Scientist: The target is a YCII-related domain-containing protein, and the site spans several strands and their neighboring loops. The binder is a nanobody, numbered sequentially along its chain.

Target: MSTSAPQTPTKLIVLAAFVRDEEGELRPAFEPQECQSEIQAKHRAMLMASGGAYAGVLSWWREADLINGEFGEPVEIYRWGEVPEME

Starting nanobody: QVQLVESGGGVVQPGRSLRLSCAASGFTFGVIFQGWYRQAPGKQRELVASIRIQLGRINYADSVKGRFTISRDNSKNTMYLQMNSLKPEDTAVYYCARLDLSLSNPYESYMYWGQGTQVTVSS

Predicted starting complex, target first:
């Protein structure tokens, strides 16, 4: 039986992209963005990957308990190109 | 670093109004969530009002809907909570909070909390 007091968990869905600078260092292309759905996130990530502007594209989601400030582990939605390793 | 400071709390009679402010110092872009929470003595903290900024969603707890209004002034890096028709059960310490996505680590998000401001509604 659960005695947890989880508030209303929500899904935090994130989209990020990366570029290499002239020194070859991988850096974020912009602030990571929140998406409305996994489907929207995947579609946007695929368009970014095919567009030629980025070295890498990454999208993931995690459960978020915004009452307690607790987060689940990220779950990958889409990965293309050069992206940082998940820790 | 990001710091959040609440103000506008006080002692008021039932039926009166208060406006809380949450001023943020520091970096404003990357913010995806801002919320007002409250905690009364002996009770668990509850989310009262919130904004999912990039999604354009505002939510209120049922107990305050129609009486409280959350808003933002980005030019002042400040969030507000307008509290009308205050009741004794609204007595609590009110906290503002903010969720930022990390620029340097795409797998990280940071939740920042203010120190709280007391609101007391009593005759």
């Amino acid at each position: 039986m659960s005695t947890s007091a989880p508030q209303t968990p929500t899904k935090l869905i994130v989209l990020a992209a990366f570029v290499r600078d002239e020194e070859g260092e991988l850096r974020p292309a912009f602030e990571p963005q929140e998406c409305q759905s996994e489907i929207q996130a995947k579609h946007r990530a695929m368009l970014m990957a095919s567009g030629g502007a980025y070295a890498g594209v990454l999208s993931w989601w995690r459960e978020a308990d915004l009452i307690n400030g607790e987060f689940g582990e990220p779950v990958e939605i889409y990965r293309w190109g050069e992206v940082p390793e998940m820790e | 670093q990001v710091q959040l400071v609440e103000s506008g709390g006080g002692v008021v009679q039932p039926g009166r109004s208060l406006r809380l402010s949450c001023a943020a110092s520091g970096f404003t872009f990357g913010v995806i969530f801002q919320g007002w929470y409250r905690q009364a003595p002996g009770k668990q903290r509850e989310l009262v009002a919130s904004i999912r900024i990039q999604l354009g969603r505002i939510n209120y707890a049922d107990s305050v809907k129609g009486r409280f209004t959350i808003s933002r002034d980005n030019s002042k890096n400040t969030m507000y909570l307008q509290m009308n028709s205050l009741k004794p059960e609204d007595t609590a310490v009110y906290y503002c909070a903010r969720l930022d996505l990390s620029l340097s680590n795409p797998y990280e998000s940071y939740m920042y909390w203010g120190q709280g401001t007391q609101v007391t509604v009593s005759s």

Colleague: Structures and binding effects alike are computed estimates, untested by experiment. Each design edits the parent sequence, meaning the best so far.

Scientist: In CDR3, L103 rests against target P28. What does L103I do?

Colleague: It is predicted to be neutral, so the parent sequence stays. Isoleucine offers P28 a similar nonpolar surface.

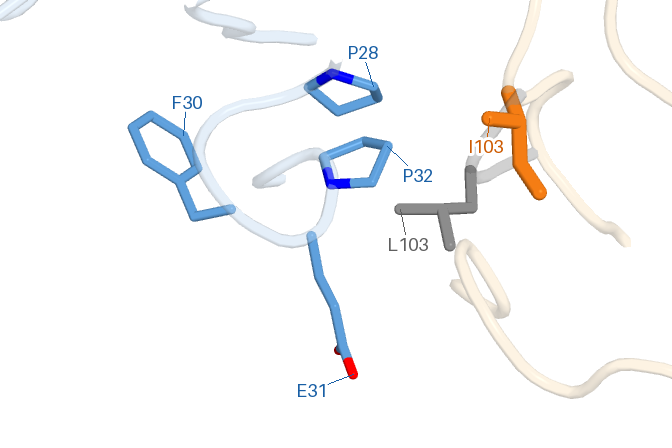
L103I near target P28 and P32, with the old side chain gray, the new one orange and target residues blue. Throughout, dashed lines are the polar contacts of just the one model drawn; the text follows the consensus of the predictions, so the two can differ.

Scientist: And F27L+I32R+Y107L? F27 has no stable partner, I32 touches target L12, and Y107 covers target L58, W60, P74 and M86 while its backbone bonds to R62.

Colleague: That design comes out far behind in the prediction. R32 forms a salt bridge with target E31 but leaves L12, and L107 loses L58. Reduced nonpolar contact may be responsible, though no edit is isolated.

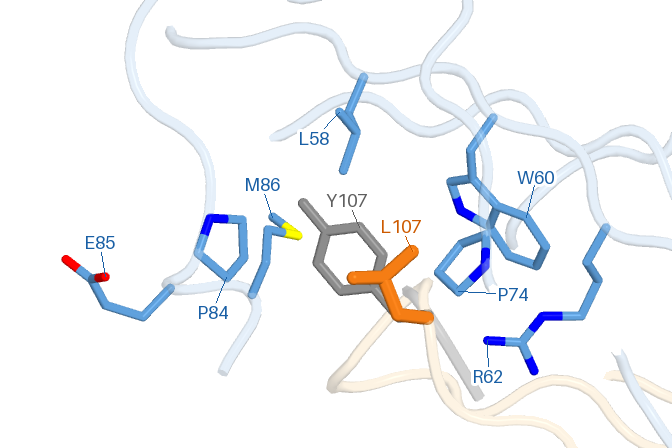
Y107L among target L58, W60, P74 and M86.

Scientist: What about I32V+L55I+Y107P? L55, in CDR2, lies along target E34, C35 and Q36.

Colleague: These are predicted to be tolerated, but aren't kept. I55 holds the same partners, V32 only grazes the target, and P107 retains W60, P74 and the R62 bond. New contacts between binder N105 and target P84 may offset the losses.

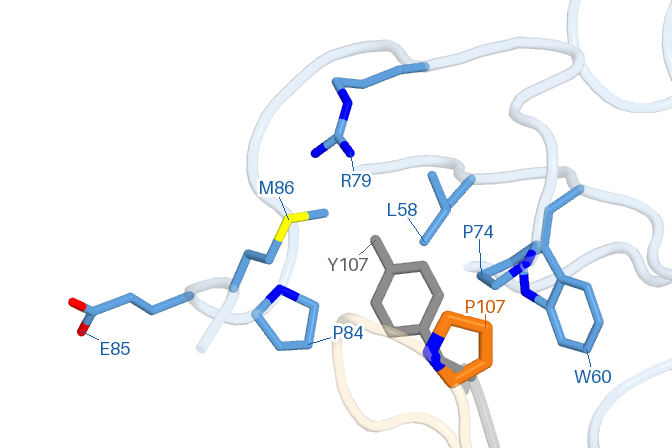
Y107P beside target W60 and P74.

Scientist: Take Q34M+D100G+S109A. Only S109 has a consistent partner, hydrogen bonding to target R62.

Colleague: By the model, it is about as likely to bind, and the parent sequence stands. A109 meets target F71, so nonpolar contact may replace the lost bond.

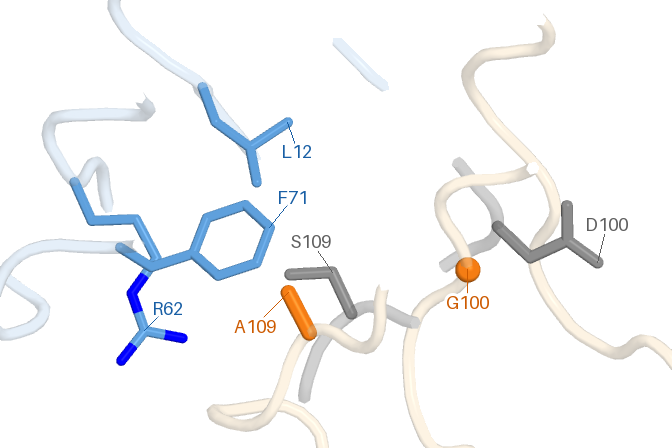
S109A and D100G with target L12, R62 and F71.

Scientist: How about G30T+N105D+S109A? G30, in CDR1, skims target E31, N105 has no regular partner, and S109 bonds to R62.

Colleague: This comes out ahead in the prediction and becomes the parent sequence. T30 hydrogen bonds to target E31, binder E108 pairs with R62, and binder M111 reaches F71. Threonine's hydroxyl suits a glutamate partner, but the edits share the credit.

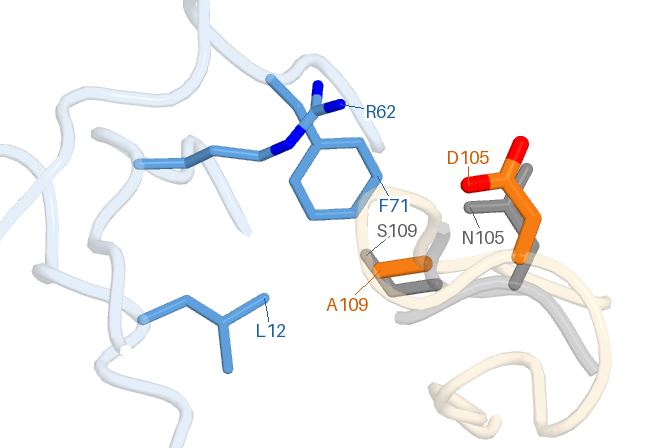
S109A and N105D with target L12, R62 and F71.

Scientist: Y107 now touches target L58 and M86 and hydrogen bonds to R62 and R79. What does Y107M change?

Colleague: The edit is predicted to be neutral and isn't adopted. Methionine loses the R79 bond but adds target W60 and P74, suggesting that a flexible hydrophobic chain can replace the ring.

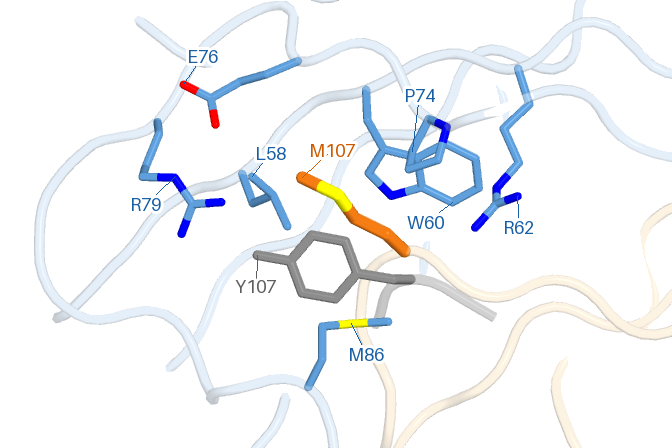
Y107M among target L58, W60, P74 and R79.

Scientist: And Y107R, replacing the same tyrosine?

Colleague: It is predicted to bind more weakly. Arginine lies against target L58, W60 and M86 but brings its positive charge near R79, so repulsion is a likely cause. Binder P106 also loses its backbone bond to W60.

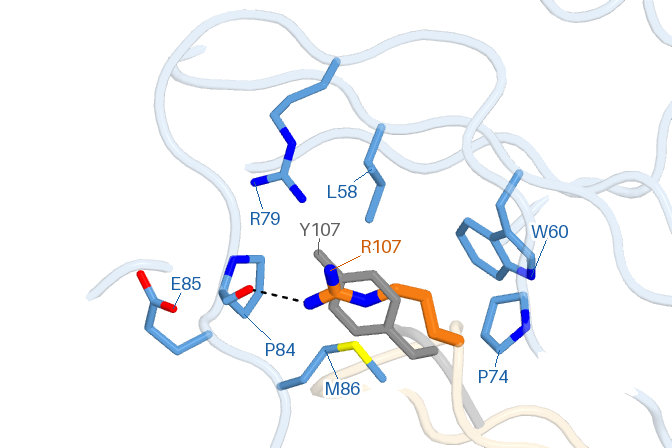
Y107R near target W60, R79 and P84.

Scientist: Consider I32H+Q54V+L103Y. I32 touches target L12 and E34, Q54 bonds to the backbone of target P32 and E34, and L103 meets P28.

Colleague: The combination is predicted to be strongly damaging. Y103 keeps P28, while H32 trades its nonpolar contacts for a bond to target P32. Valine cannot make glutamine's side-chain hydrogen bonds, which plausibly contributes.

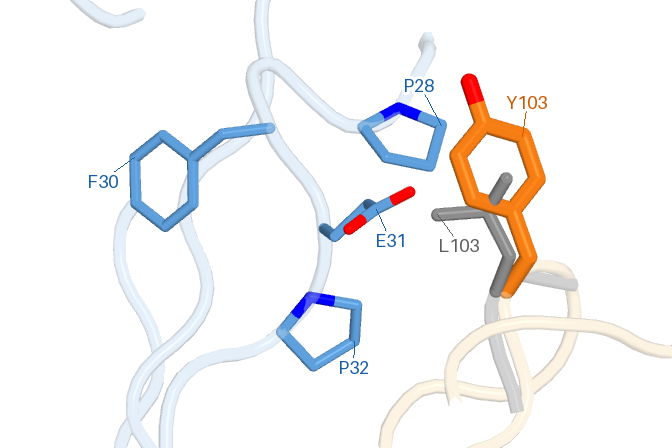
L103Y beside target P28 and P32.

Scientist: What of F33V+P106Y+M111Q? F33 and M111 touch target L66, and M111 also F71. P106 sits against target F18, L58 and P84, its backbone bonded to W60.

Colleague: It is much less likely to bind, by the model. Y106 loses L58 and the W60 bond, Q111 loses F71, and binder Y37 leaves L66. Proline may shape the loop, though any of these edits could hurt.

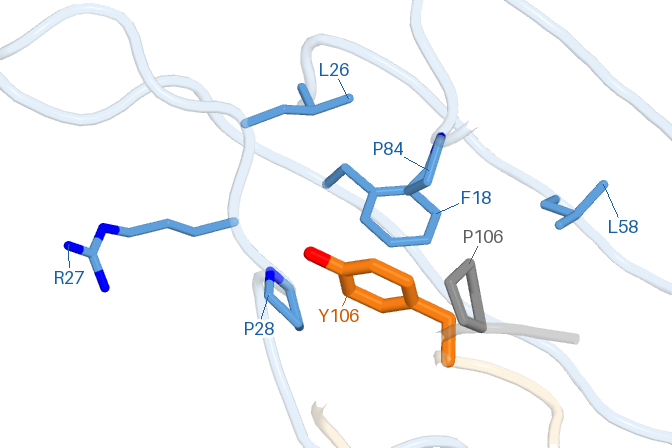
P106Y among target F18, L58 and P84.

Scientist: And R52K+E108G+Y110K? R52 pairs with target E34 and bonds to K11's backbone, E108 pairs with target R62, and Y110 has no lasting contact.

Colleague: Together they are predicted to be beneficial, giving a new parent sequence. K52 keeps the E34 salt bridge, G108 gives up the one to R62, and binder Y107 regains W60 and P74. Glycine might let the loop settle, but its effect isn't separable.

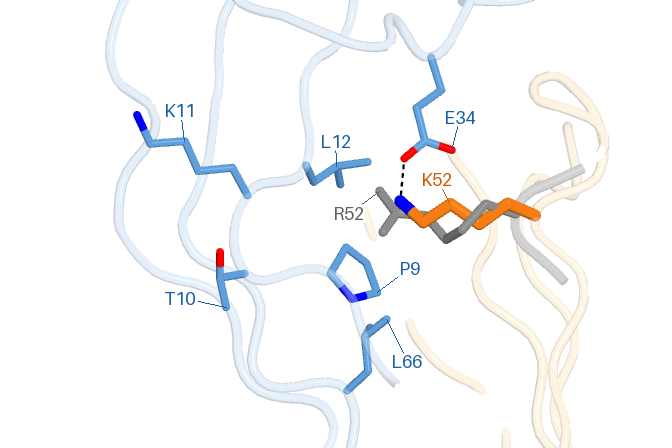
R52K near target K11 and E34.

Scientist: Q54 still bonds to the target backbone on either side of Q33, which it also touches. What about Q54L?

Colleague: That is predicted to be deleterious. Leucine keeps target Q33 but loses the hydrogen bonds, which suggests that glutamine's amide matters here.

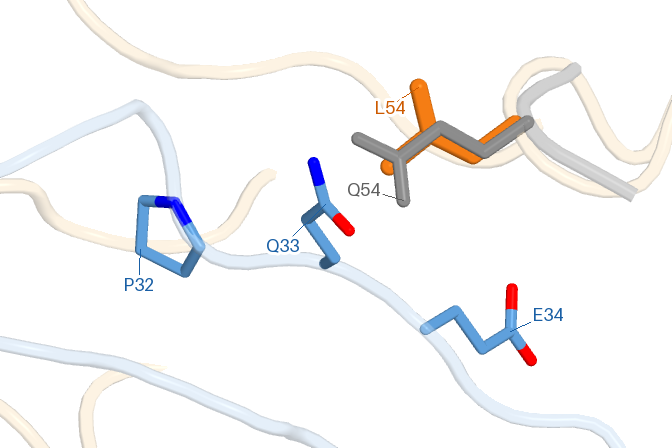
Q54L alongside target P32, Q33 and E34.

Scientist: N59 has no persistent target contact. How does N59L fare?

Colleague: It comes out level in the prediction, leaving the parent sequence unchanged. Leucine finds no partner either, which probably explains it.

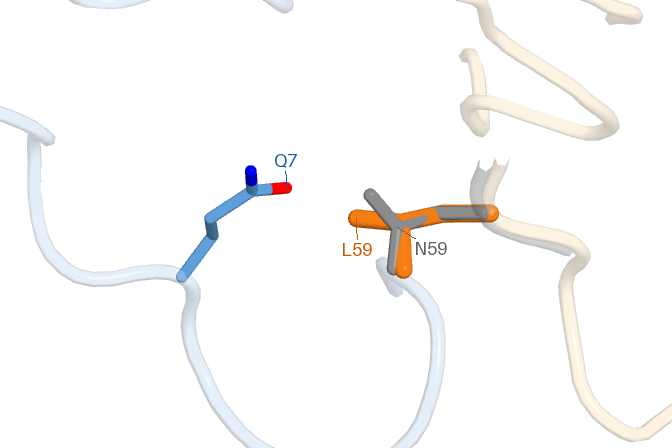
N59L with target Q7.

Scientist: What happens with T30F+I32N+F33Y? T30 lies against target E31 and P32, I32 now just brushes L12 and E34, and F33 touches L66.

Colleague: This design falls behind in the prediction. F30 and Y33 keep those partners and N32 hydrogen bonds to target E34, so the contacts don't explain the drop.

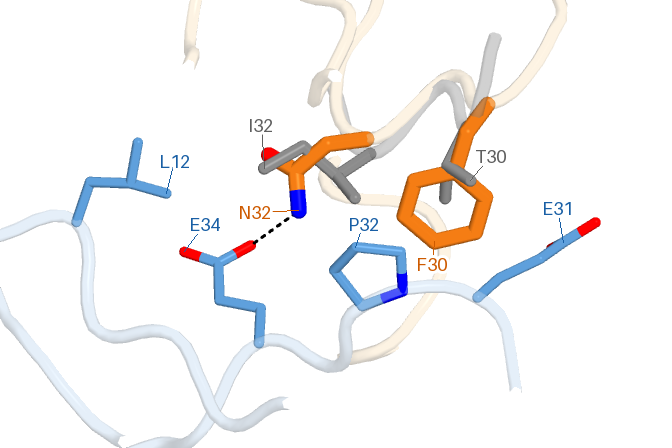
T30F and I32N near target E31, P32 and E34.

Scientist: And K52R+Y107M+M111K? K52 pairs with target E34, Y107 covers L58, W60 and P74 and bonds to R62 and R79, and M111 touches L66 and G69.

Colleague: It is predicted to bind far more weakly. R52 keeps its salt bridge, M107 loses R79, K111 leaves L66, and binder R45 and W113 lose target I67. Since Y107M alone is tolerated in an earlier parent sequence, lysine's charge on this nonpolar patch is a reasonable suspect.

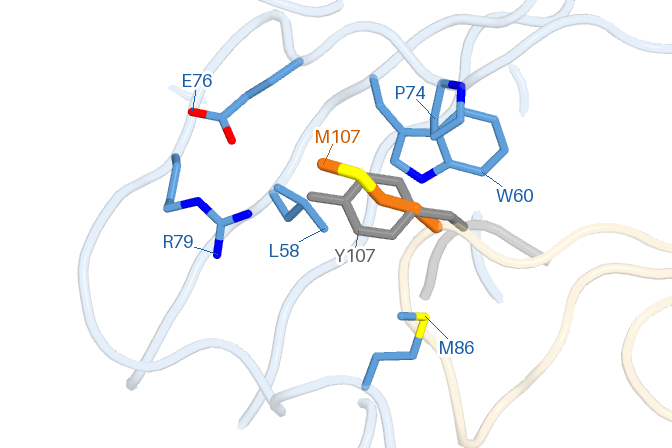
Y107M among target L58, W60, P74 and E76.

Scientist: How about T30G+Q34M+G108E? T30 contacts target E31 and P32, binder Q34 has no fixed partner, and G108 grazes target R62.

Colleague: By the model, it is less likely to bind. G30 hardly reaches E31, and E108 forms no salt bridge. Both reverse earlier edits, and either could account for the decline.

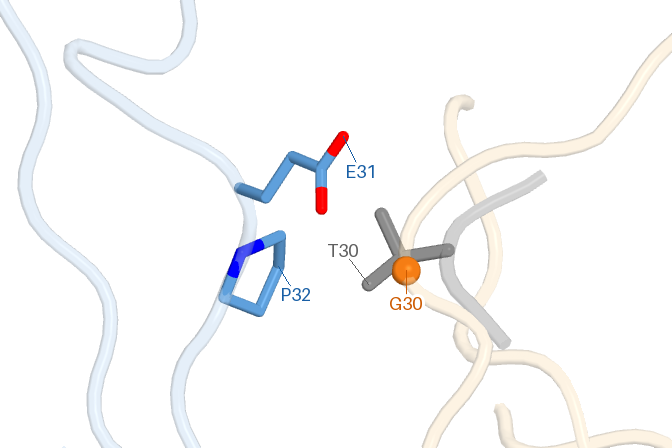
T30G beside target E31 and P32.

Scientist: From those same contacts, with Y107 still over target L58, W60 and P74, what does T30R+Y107M+G108Q do?

Colleague: It is predicted to be highly deleterious. R30 gains a salt bridge to target E31, M107 keeps its nonpolar partners but loses the R79 bond, and Q108 only skims R62. These contacts don't account for so large a drop.

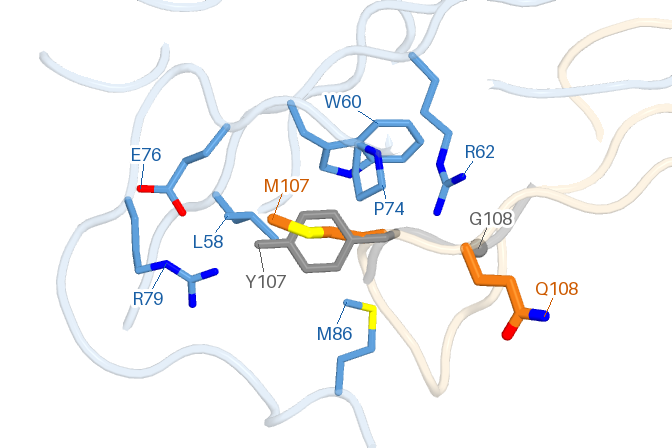
Y107M and G108Q near target W60, R62 and R79.

Scientist: F29 has no consistent target contact in this parent sequence. What about F29S?

Colleague: The edit is predicted to be advantageous and is kept. Serine has no partner either, but binder I32 gains target E34 and binder P106 gains P84. The effect may be indirect, through the positioning of CDR1.

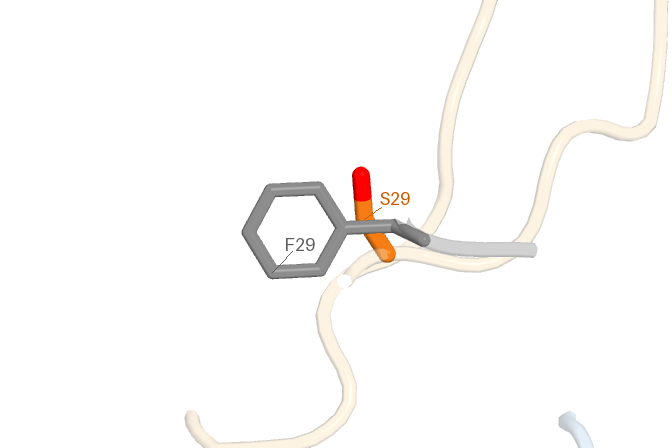
F29S, with no target residue close enough to be drawn.

Scientist: Which design is best overall?

Colleague: The one carrying F29S+G30T+R52K+N105D+E108G+S109A+Y110K, which comes out far ahead of the start in the prediction.

Final nanobody: QVQLVESGGGVVQPGRSLRLSCAASGFTSTVIFQGWYRQAPGKQRELVASIKIQLGRINYADSVKGRFTISRDNSKNTMYLQMNSLKPEDTAVYYCARLDLSLSDPYGAKMYWGQGTQVTVSS

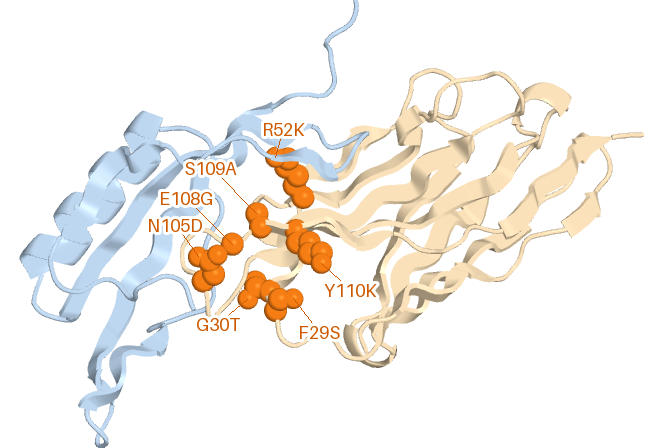
The final complex, with the target pale blue, the binder pale orange and side chains that differ from the start as orange spheres.

Scientist: What does this target want from a binder?

Colleague: The predictions favor a largely nonpolar CDR3. Binder P106 and Y107 cover the patch formed by target L58, W60, P74 and P84, with backbone bonds to W60 and R62, and methionine also serves at 107. Binder L101 and L103 meet target V14, P28 and P32, while binder L99, A109 and M111 gather at F71. Binder F33, Y37, R45 and W113 hold the target loop at L66 and I67.

Along target E31 to E34, they favor threonine at binder position 30, a positive charge at 52 and glutamine's hydrogen bonds at 54. Serine is favored over phenylalanine at 29. Glycine appears to suit 108, though that evidence, like that for 30 and 52, comes from combined edits.

They argue against arginine at 107 and aliphatic residues at 54 and, less certainly, against polar or charged residues at 32 and 111 and tyrosine at 106. An added salt bridge is no guarantee of tighter predicted binding.